Scientist: A lone isoleucine sits in a loop of cysteines and glycines on our target, a DUF1450 domain-containing protein from Bacillota.

The target sequence is MEIVICQLTLEALDNNLKEYLTQNCADDTVLVAKCIGCCGECASTYVVLVDGDPVVASSREKLLERLHSL

The starting antibody Fv is VH: EVQLLESGGGLVQPGGSLRLSCAASGFTRSYHTEAWVRQAPGKGLEWVSLLNVYVGKIYYADSVKGRFTISRDNSKNTLFLQMNRLRVEDTAVYFCVRTFFVDFELYFLWGRGTLVTVSS VL: DIQMTQSPSTLSASVGDRVTMTCRASQTIYSNLAWYQQKPGKAPKLLIYQADTLESGIPSRFSGSGSGTEFTLTISSLQPDDVATYYCQQLYSGFTFGLGTKVEIK

Modelled complex:
Amino acid sequence: MEIVICQLTLEALDNNLKEYLTQNCADDTVLVAKCIGCCGECASTYVVLVDGDPVVASSREKLLERLHSL
Amino acid sequence: EVQLLESGGGLVQPGGSLRLSCAASGFTRSYHTEAWVRQAPGKGLEWVSLLNVYVGKIYYADSVKGRFTISRDNSKNTLFLQMNRLRVEDTAVYFCVRTFFVDFELYFLWGRGTLVTVSS
Amino acid sequence: DIQMTQSPSTLSASVGDRVTMTCRASQTIYSNLAWYQQKPGKAPKLLIYQADTLESGIPSRFSGSGSGTEFTLTISSLQPDDVATYYCQQLYSGFTFGLGTKVEIK
């Protein structure tokens, strides 16, 4: 899977999220975009795109659980 | 190519109602940000309402809270703005704006606008 | 709402001049700022998003900079086609616009 993280999430919410997902989703590609069109929500909510579709969670651990259930 | 087409504008008396529509052609993806922006004659741009489809949140400017309702029909990929208890100061061109993300590029699409005139 | 203060309100310059306009947010918006160009009777046209990212199809003489609360739009060499009103918009919380900077040719 291709997992896209918003740069705002890294700047404002969780600056280690790329490394965390890379380590825990070893068979997936983890990329960073400057903006995914989520406006300010990327600063307070975990939103990533998985093959273009949003996955939303309240924490990095819940995000990982949802990614693994795909 | 994706195009946005607004409709539903017109002349209405104060206290009246109008429903604006914004149809999108050529693109059916529902994961994006959708908004209404208005511009009074000779004035600047003013945001009205925004639907963040990613997280399912809706936002309203203070000037329209309680009077305007944003909604969408997912089956037709159409955005609506229900405007109630209209005032003279709501007179403006209303633009539909949608954003989407493809191939690491963010696109902002603006419609041509629809004029709403609130006058006795 | 986050207030957006644009300056100057009007800017007059000669063809070929480097022109600069600013936008200030009342609180940090990180880099969540867009710049638009609008000509009379037309919908706004996106120039820059995320403070410094040039939209596809926009001439390279346009550039943006800044983060946090202070942002700048620069036109490196003003052209007659650049006569317009320019708006900033924050996209962090509430999505407010500045009042605009009208650019004129002397």

HC and LC mark the antibody's heavy and light chains, each numbered sequentially. What are your answers based on?

Colleague: Every structure and binding effect here is computed, not measured.

Scientist: HC Leu50 in CDR-H2 grazes target Cys39. Would L50G be expected to raise or lower binding?

Colleague: Neither, most likely. Glycine makes no steady contact, but leucine apparently contributes little. We keep the starting design as the current lead.

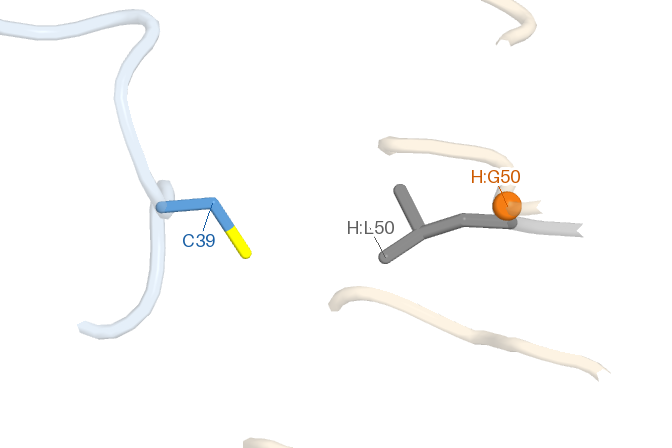
HC L50G beside target Cys39, with the old side chain gray, the new one orange and target residues blue. In every panel, a dashed line is a polar contact in that particular model; the text goes by what most predictions agree on, which may be fewer bonds.

Scientist: HC Arg29 brushes target Gly52, while HC Ile58 and Asp103 have no steady contact. How should R29K+I58T+D103G rank?

Colleague: Far below the current lead in predicted binding. No reliable bound arrangement emerges. Glycine might loosen CDR-H3, but this design cannot separate the three swaps.

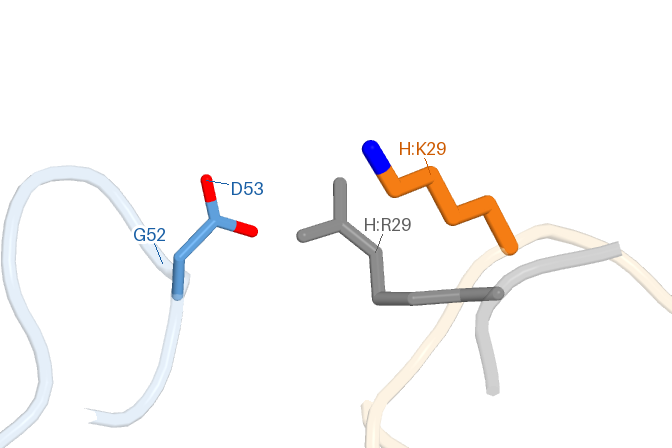
HC R29K with target Gly52 and Asp53.

Scientist: HC Thr99 in CDR-H3 just reaches target Gly37. What's the likely effect of T99L?

Colleague: A predicted gain in binding. Leucine packs against Gly37, plausibly because a longer nonpolar side chain fills the space beside a residue with none. This becomes the current lead.

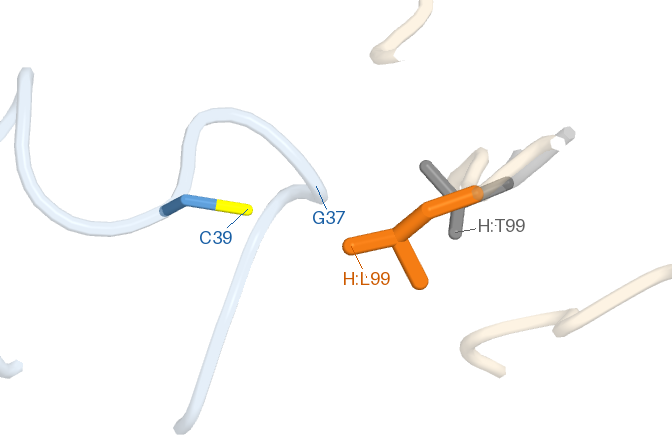
HC T99L with target Gly37 and Cys39.

Scientist: HC Arg29 skims target Gly52 and Asp53, HC Ile58 has no steady contact, and LC Phe95 rests on target Cys39. Is HC R29K+I58T with LC F95R harmful or helpful?

Colleague: Roughly neutral in the prediction, so we leave it. Lys29 and Thr58 make no steady contact, and Arg95 only grazes target Cys38 and Cys39. LC Leu91 picks up packing on Cys39 as HC Thr33 loses it. Tolerance of the two HC swaps here points suspicion at D103G in the earlier loss, without proving it.

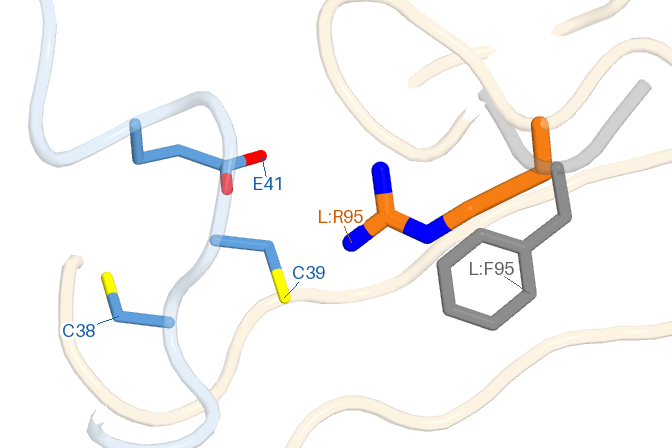
LC F95R with target Cys38, Cys39 and Glu41.

Scientist: HC Val55 in CDR-H2 lies against target Glu41. Would V55W be expected to raise or lower binding?

Colleague: Lower it, most likely. Tryptophan touches target Val47 and Val56 as well as Glu41, so lost contact isn't the explanation. Its bulk may fit awkwardly. Valine stays.

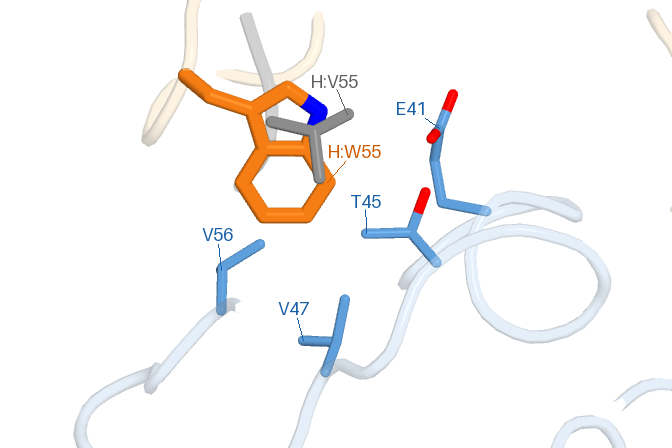
HC V55W with target Glu41, Thr45, Val47 and Val56.

Scientist: HC Tyr31 leans on target Pro54, HC Phe108 has no steady contact, and LC Tyr92 covers target Leu8, Gly40 and Ala43. Where does HC Y31G+F108Y with LC Y92F rank?

Colleague: Above the current lead in predicted binding, and it takes over. Gly31 hardly reaches Pro54, and Tyr108 makes no steady contact. Phe92 keeps the packing and adds a backbone-to-backbone hydrogen bond with Gly40. That nonpolar patch may suit a ring without a hydroxyl, but no single swap can be credited.

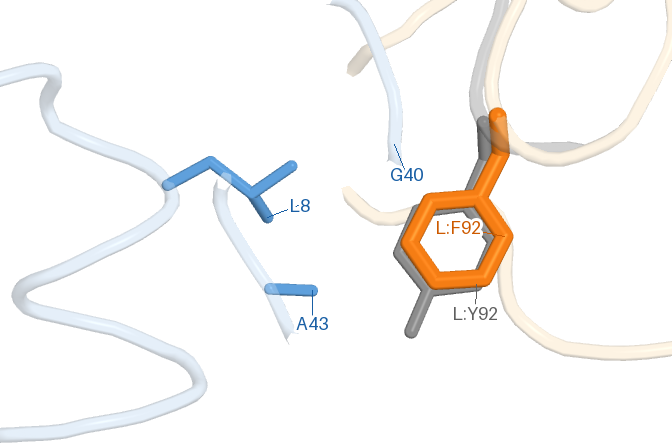
LC Y92F with target Leu8, Gly40 and Ala43.

Scientist: HC Tyr107 in CDR-H3 has no lasting target contact. What's the likely effect of Y107R?

Colleague: Likely no real change. Arginine finds no partner on the target either, which may explain it, although LC Gln50 gains a hydrogen bond to the backbone of target Lys34. We keep tyrosine.

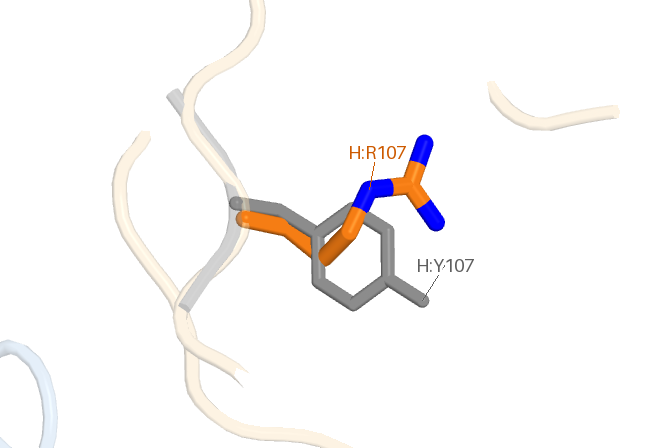
HC Y107R, with no target residue close enough to draw.

Scientist: HC Arg29 in CDR-H1 now packs against target Gly52 and forms a salt bridge with Asp53. Is R29L harmful or helpful?

Colleague: Neither, as modelled. Leucine loses both contacts, suggesting they add little; water competes well for exposed charges. The current lead stands.

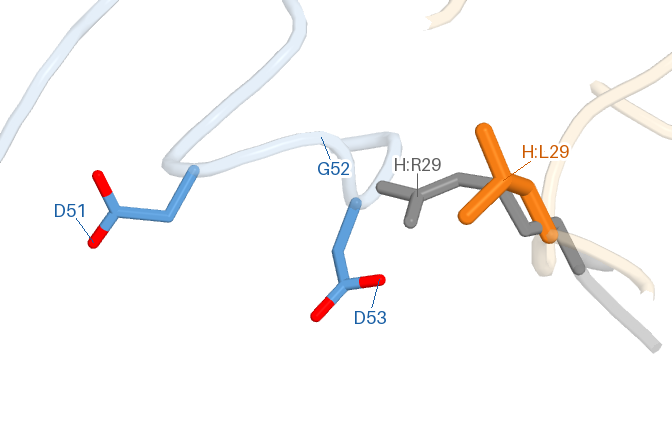
HC R29L with target Asp51, Gly52 and Asp53.

Scientist: HC Asn52 in CDR-H2 hydrogen-bonds to the backbone of target Cys38. Is N52D predicted to raise or lower binding?

Colleague: Most likely lower it. Aspartate loses that bond and sits against target Glu41. Despite some new packing nearby, HC Tyr54 loses its backbone bond to target Ile36 and its contact with Gly37, and HC Thr33 leaves Cys39. Replacing a hydrogen-bond donor with a negative charge beside glutamate probably unsettles the loop.

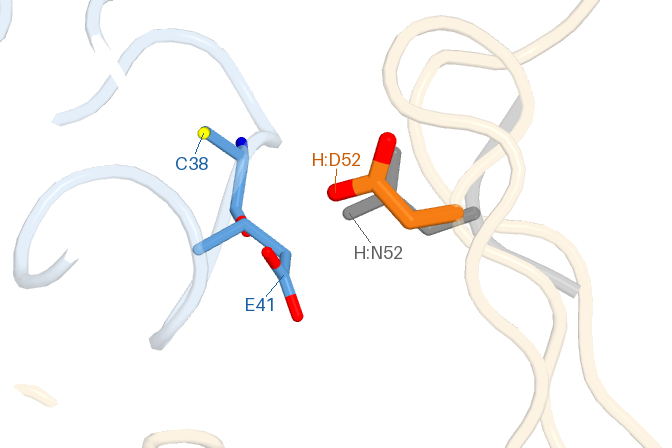
HC N52D with target Cys38 and Glu41.

Scientist: LC Tyr30 in CDR-L1 lies across Leu8 and Ala12 on a target helix. How should Y30K rank?

Colleague: Far below the current lead, by prediction. Lysine only brushes Leu8, and LC Phe92 loses its packing on target Gly40. A flexible, charged chain seems a poor substitute for a ring on this hydrophobic surface.

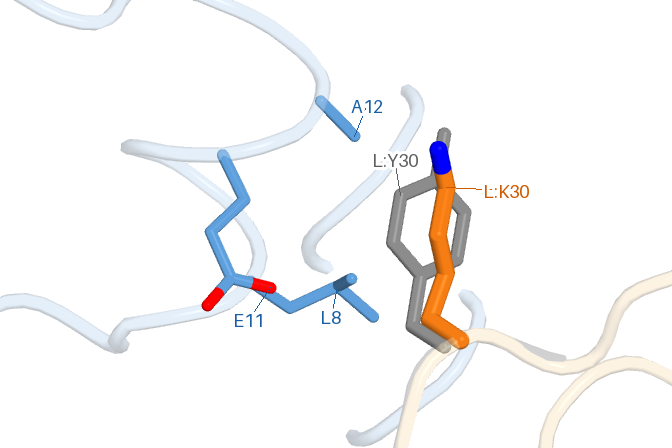
LC Y30K with target Leu8, Glu11 and Ala12.

Scientist: LC Thr53 in CDR-L2 hydrogen-bonds to target Lys34. What's the likely effect of T53P?

Colleague: A loss in computed binding. Proline touches Lys34 but has no hydroxyl for that bond, and it restricts the backbone. HC Tyr54 also loses its hold on target Ile36, Gly37 and Val47, hinting at a wider shift.

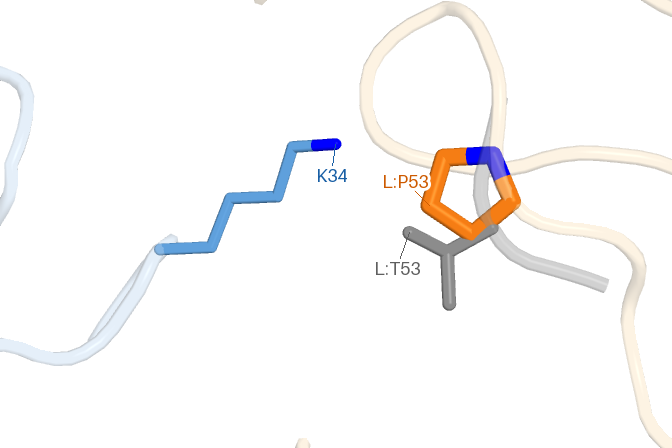
LC T53P with target Lys34.

Scientist: HC Lys57 makes a salt bridge and HC Tyr59 a hydrogen bond with target Glu41. HC Phe101 nestles among target Val4, Ala33, Cys35, Ile36 and Leu49. Is K57R+Y59K+F101V harmful or helpful?

Colleague: Very harmful, in the prediction. Arg57 keeps the salt bridge and packs against Glu41, Lys59 has no steady contact, and Val101 reaches only Ile36. An underfilled hydrophobic pocket is a plausible cause, but the swaps aren't separated.

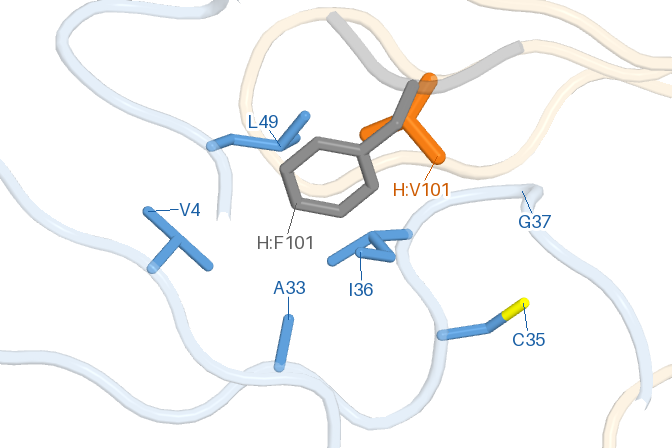
HC F101V with target Val4, Ala33, Cys35, Ile36, Gly37 and Leu49.

Scientist: HC Arg29 still contacts target Gly52 and Asp53. Would R29K alone be expected to raise or lower binding?

Colleague: Neither; it is predicted to leave binding about unchanged. Lysine keeps the charge but neither contact. As with leucine, this suggests the salt bridge is dispensable. Arginine stays.

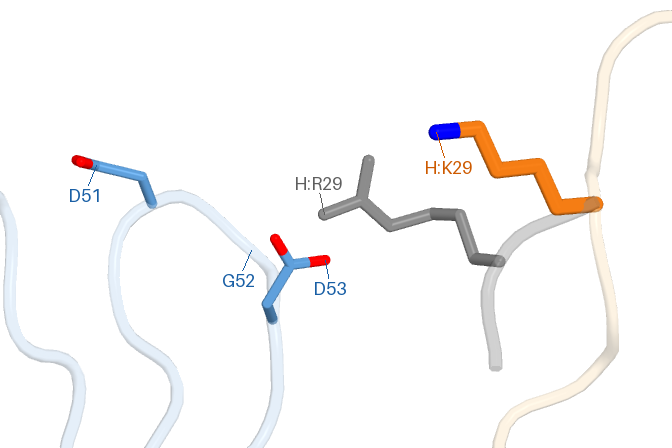
HC R29K with target Asp51, Gly52 and Asp53.

Scientist: HC Phe101 in CDR-H3 fills that pocket between target Val4, Ala33, Cys35, Ile36 and Leu49. How should F101R rank?

Colleague: Far below the current lead in modelled binding. Arginine hydrogen-bonds to the Cys35 backbone but packs only against Ile36. HC His32 gains contact with target Gly37, while HC Tyr54 loses Ile36, Gly37 and Val47. Like valine, arginine leaves most of the pocket untouched, so a large nonpolar ring appears important.

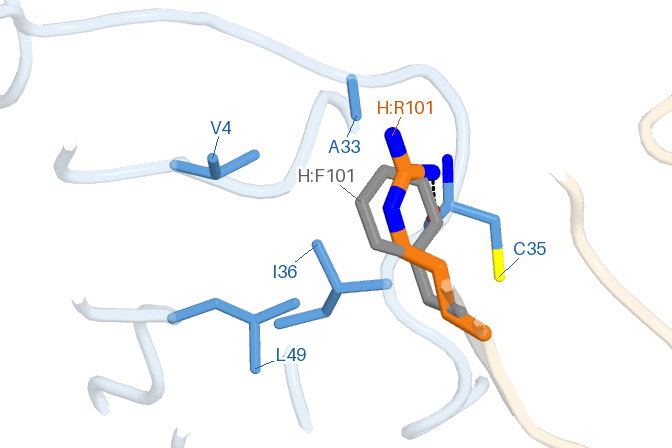
HC F101R with target Val4, Ala33, Cys35, Ile36 and Leu49.

Scientist: HC Glu34 in CDR-H1 has no steady target contact. What's the likely effect of E34D?

Colleague: A gain in predicted binding, and we adopt it. Aspartate makes no steady contact either, and HC Thr33 stops packing against target Cys39. The contacts don't explain the gain.

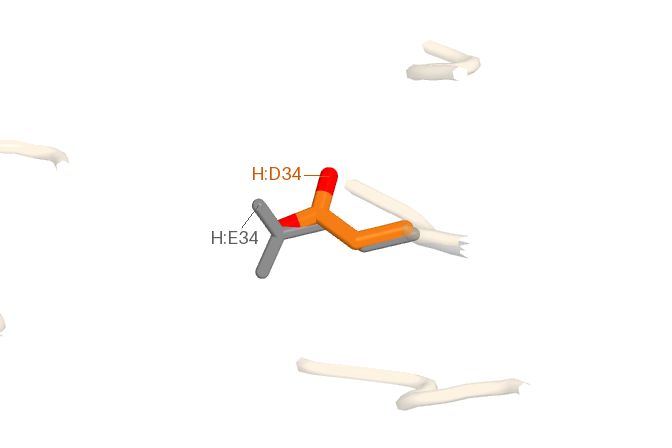
HC E34D, with no target residue close enough to draw.

Scientist: Which design comes out best overall?

Colleague: The one carrying HC Y31G+E34D+T99L+F108Y and LC Y92F. It is predicted to bind far better than the start, with a confidently modelled interface.

Its sequence is VH: EVQLLESGGGLVQPGGSLRLSCAASGFTRSGHTDAWVRQAPGKGLEWVSLLNVYVGKIYYADSVKGRFTISRDNSKNTLFLQMNRLRVEDTAVYFCVRLFFVDFELYYLWGRGTLVTVSS VL: DIQMTQSPSTLSASVGDRVTMTCRASQTIYSNLAWYQQKPGKAPKLLIYQADTLESGIPSRFSGSGSGTEFTLTISSLQPDDVATYYCQQLFSGFTFGLGTKVEIK

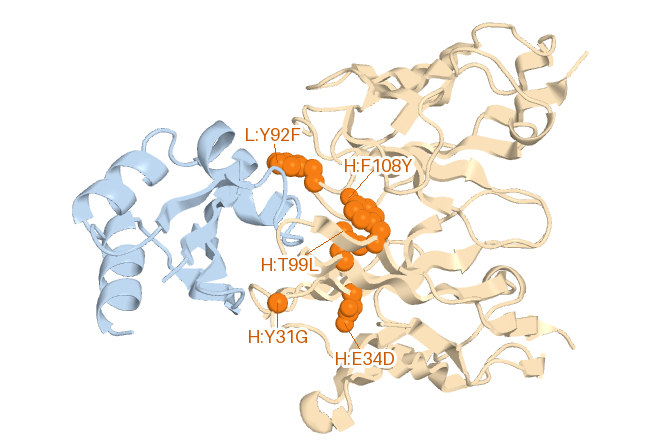
The whole final complex, with the target pale blue, the antibody pale orange and side chains that differ from the start as orange spheres.

Scientist: So what does this target want from a binder?

Colleague: The predictions favor aromatic rings on its hydrophobic patches: HC Phe101 in the pocket by target Ile36, and LC Tyr30 on target Leu8 and Ala12. HC Phe104 and LC Phe92 add packing, though neither is tested alone.

Along the target's cysteine-rich loop, they favor leucine at HC 99 and neutral hydrogen-bonding side chains, with HC Thr33, Asn52 and Tyr54 meeting the backbone. HC Lys57 and Tyr59 pair with target Glu41, and LC Asp52 and Thr53 with target Lys34. Aspartate is preferred at HC 34 for unclear reasons, while HC 29, 50 and 107 tolerate the swaps tried.

They disfavor positive charges replacing the rings at HC 101 and LC 30, a negative charge at HC 52, tryptophan's bulk at HC 55 and proline at LC 53.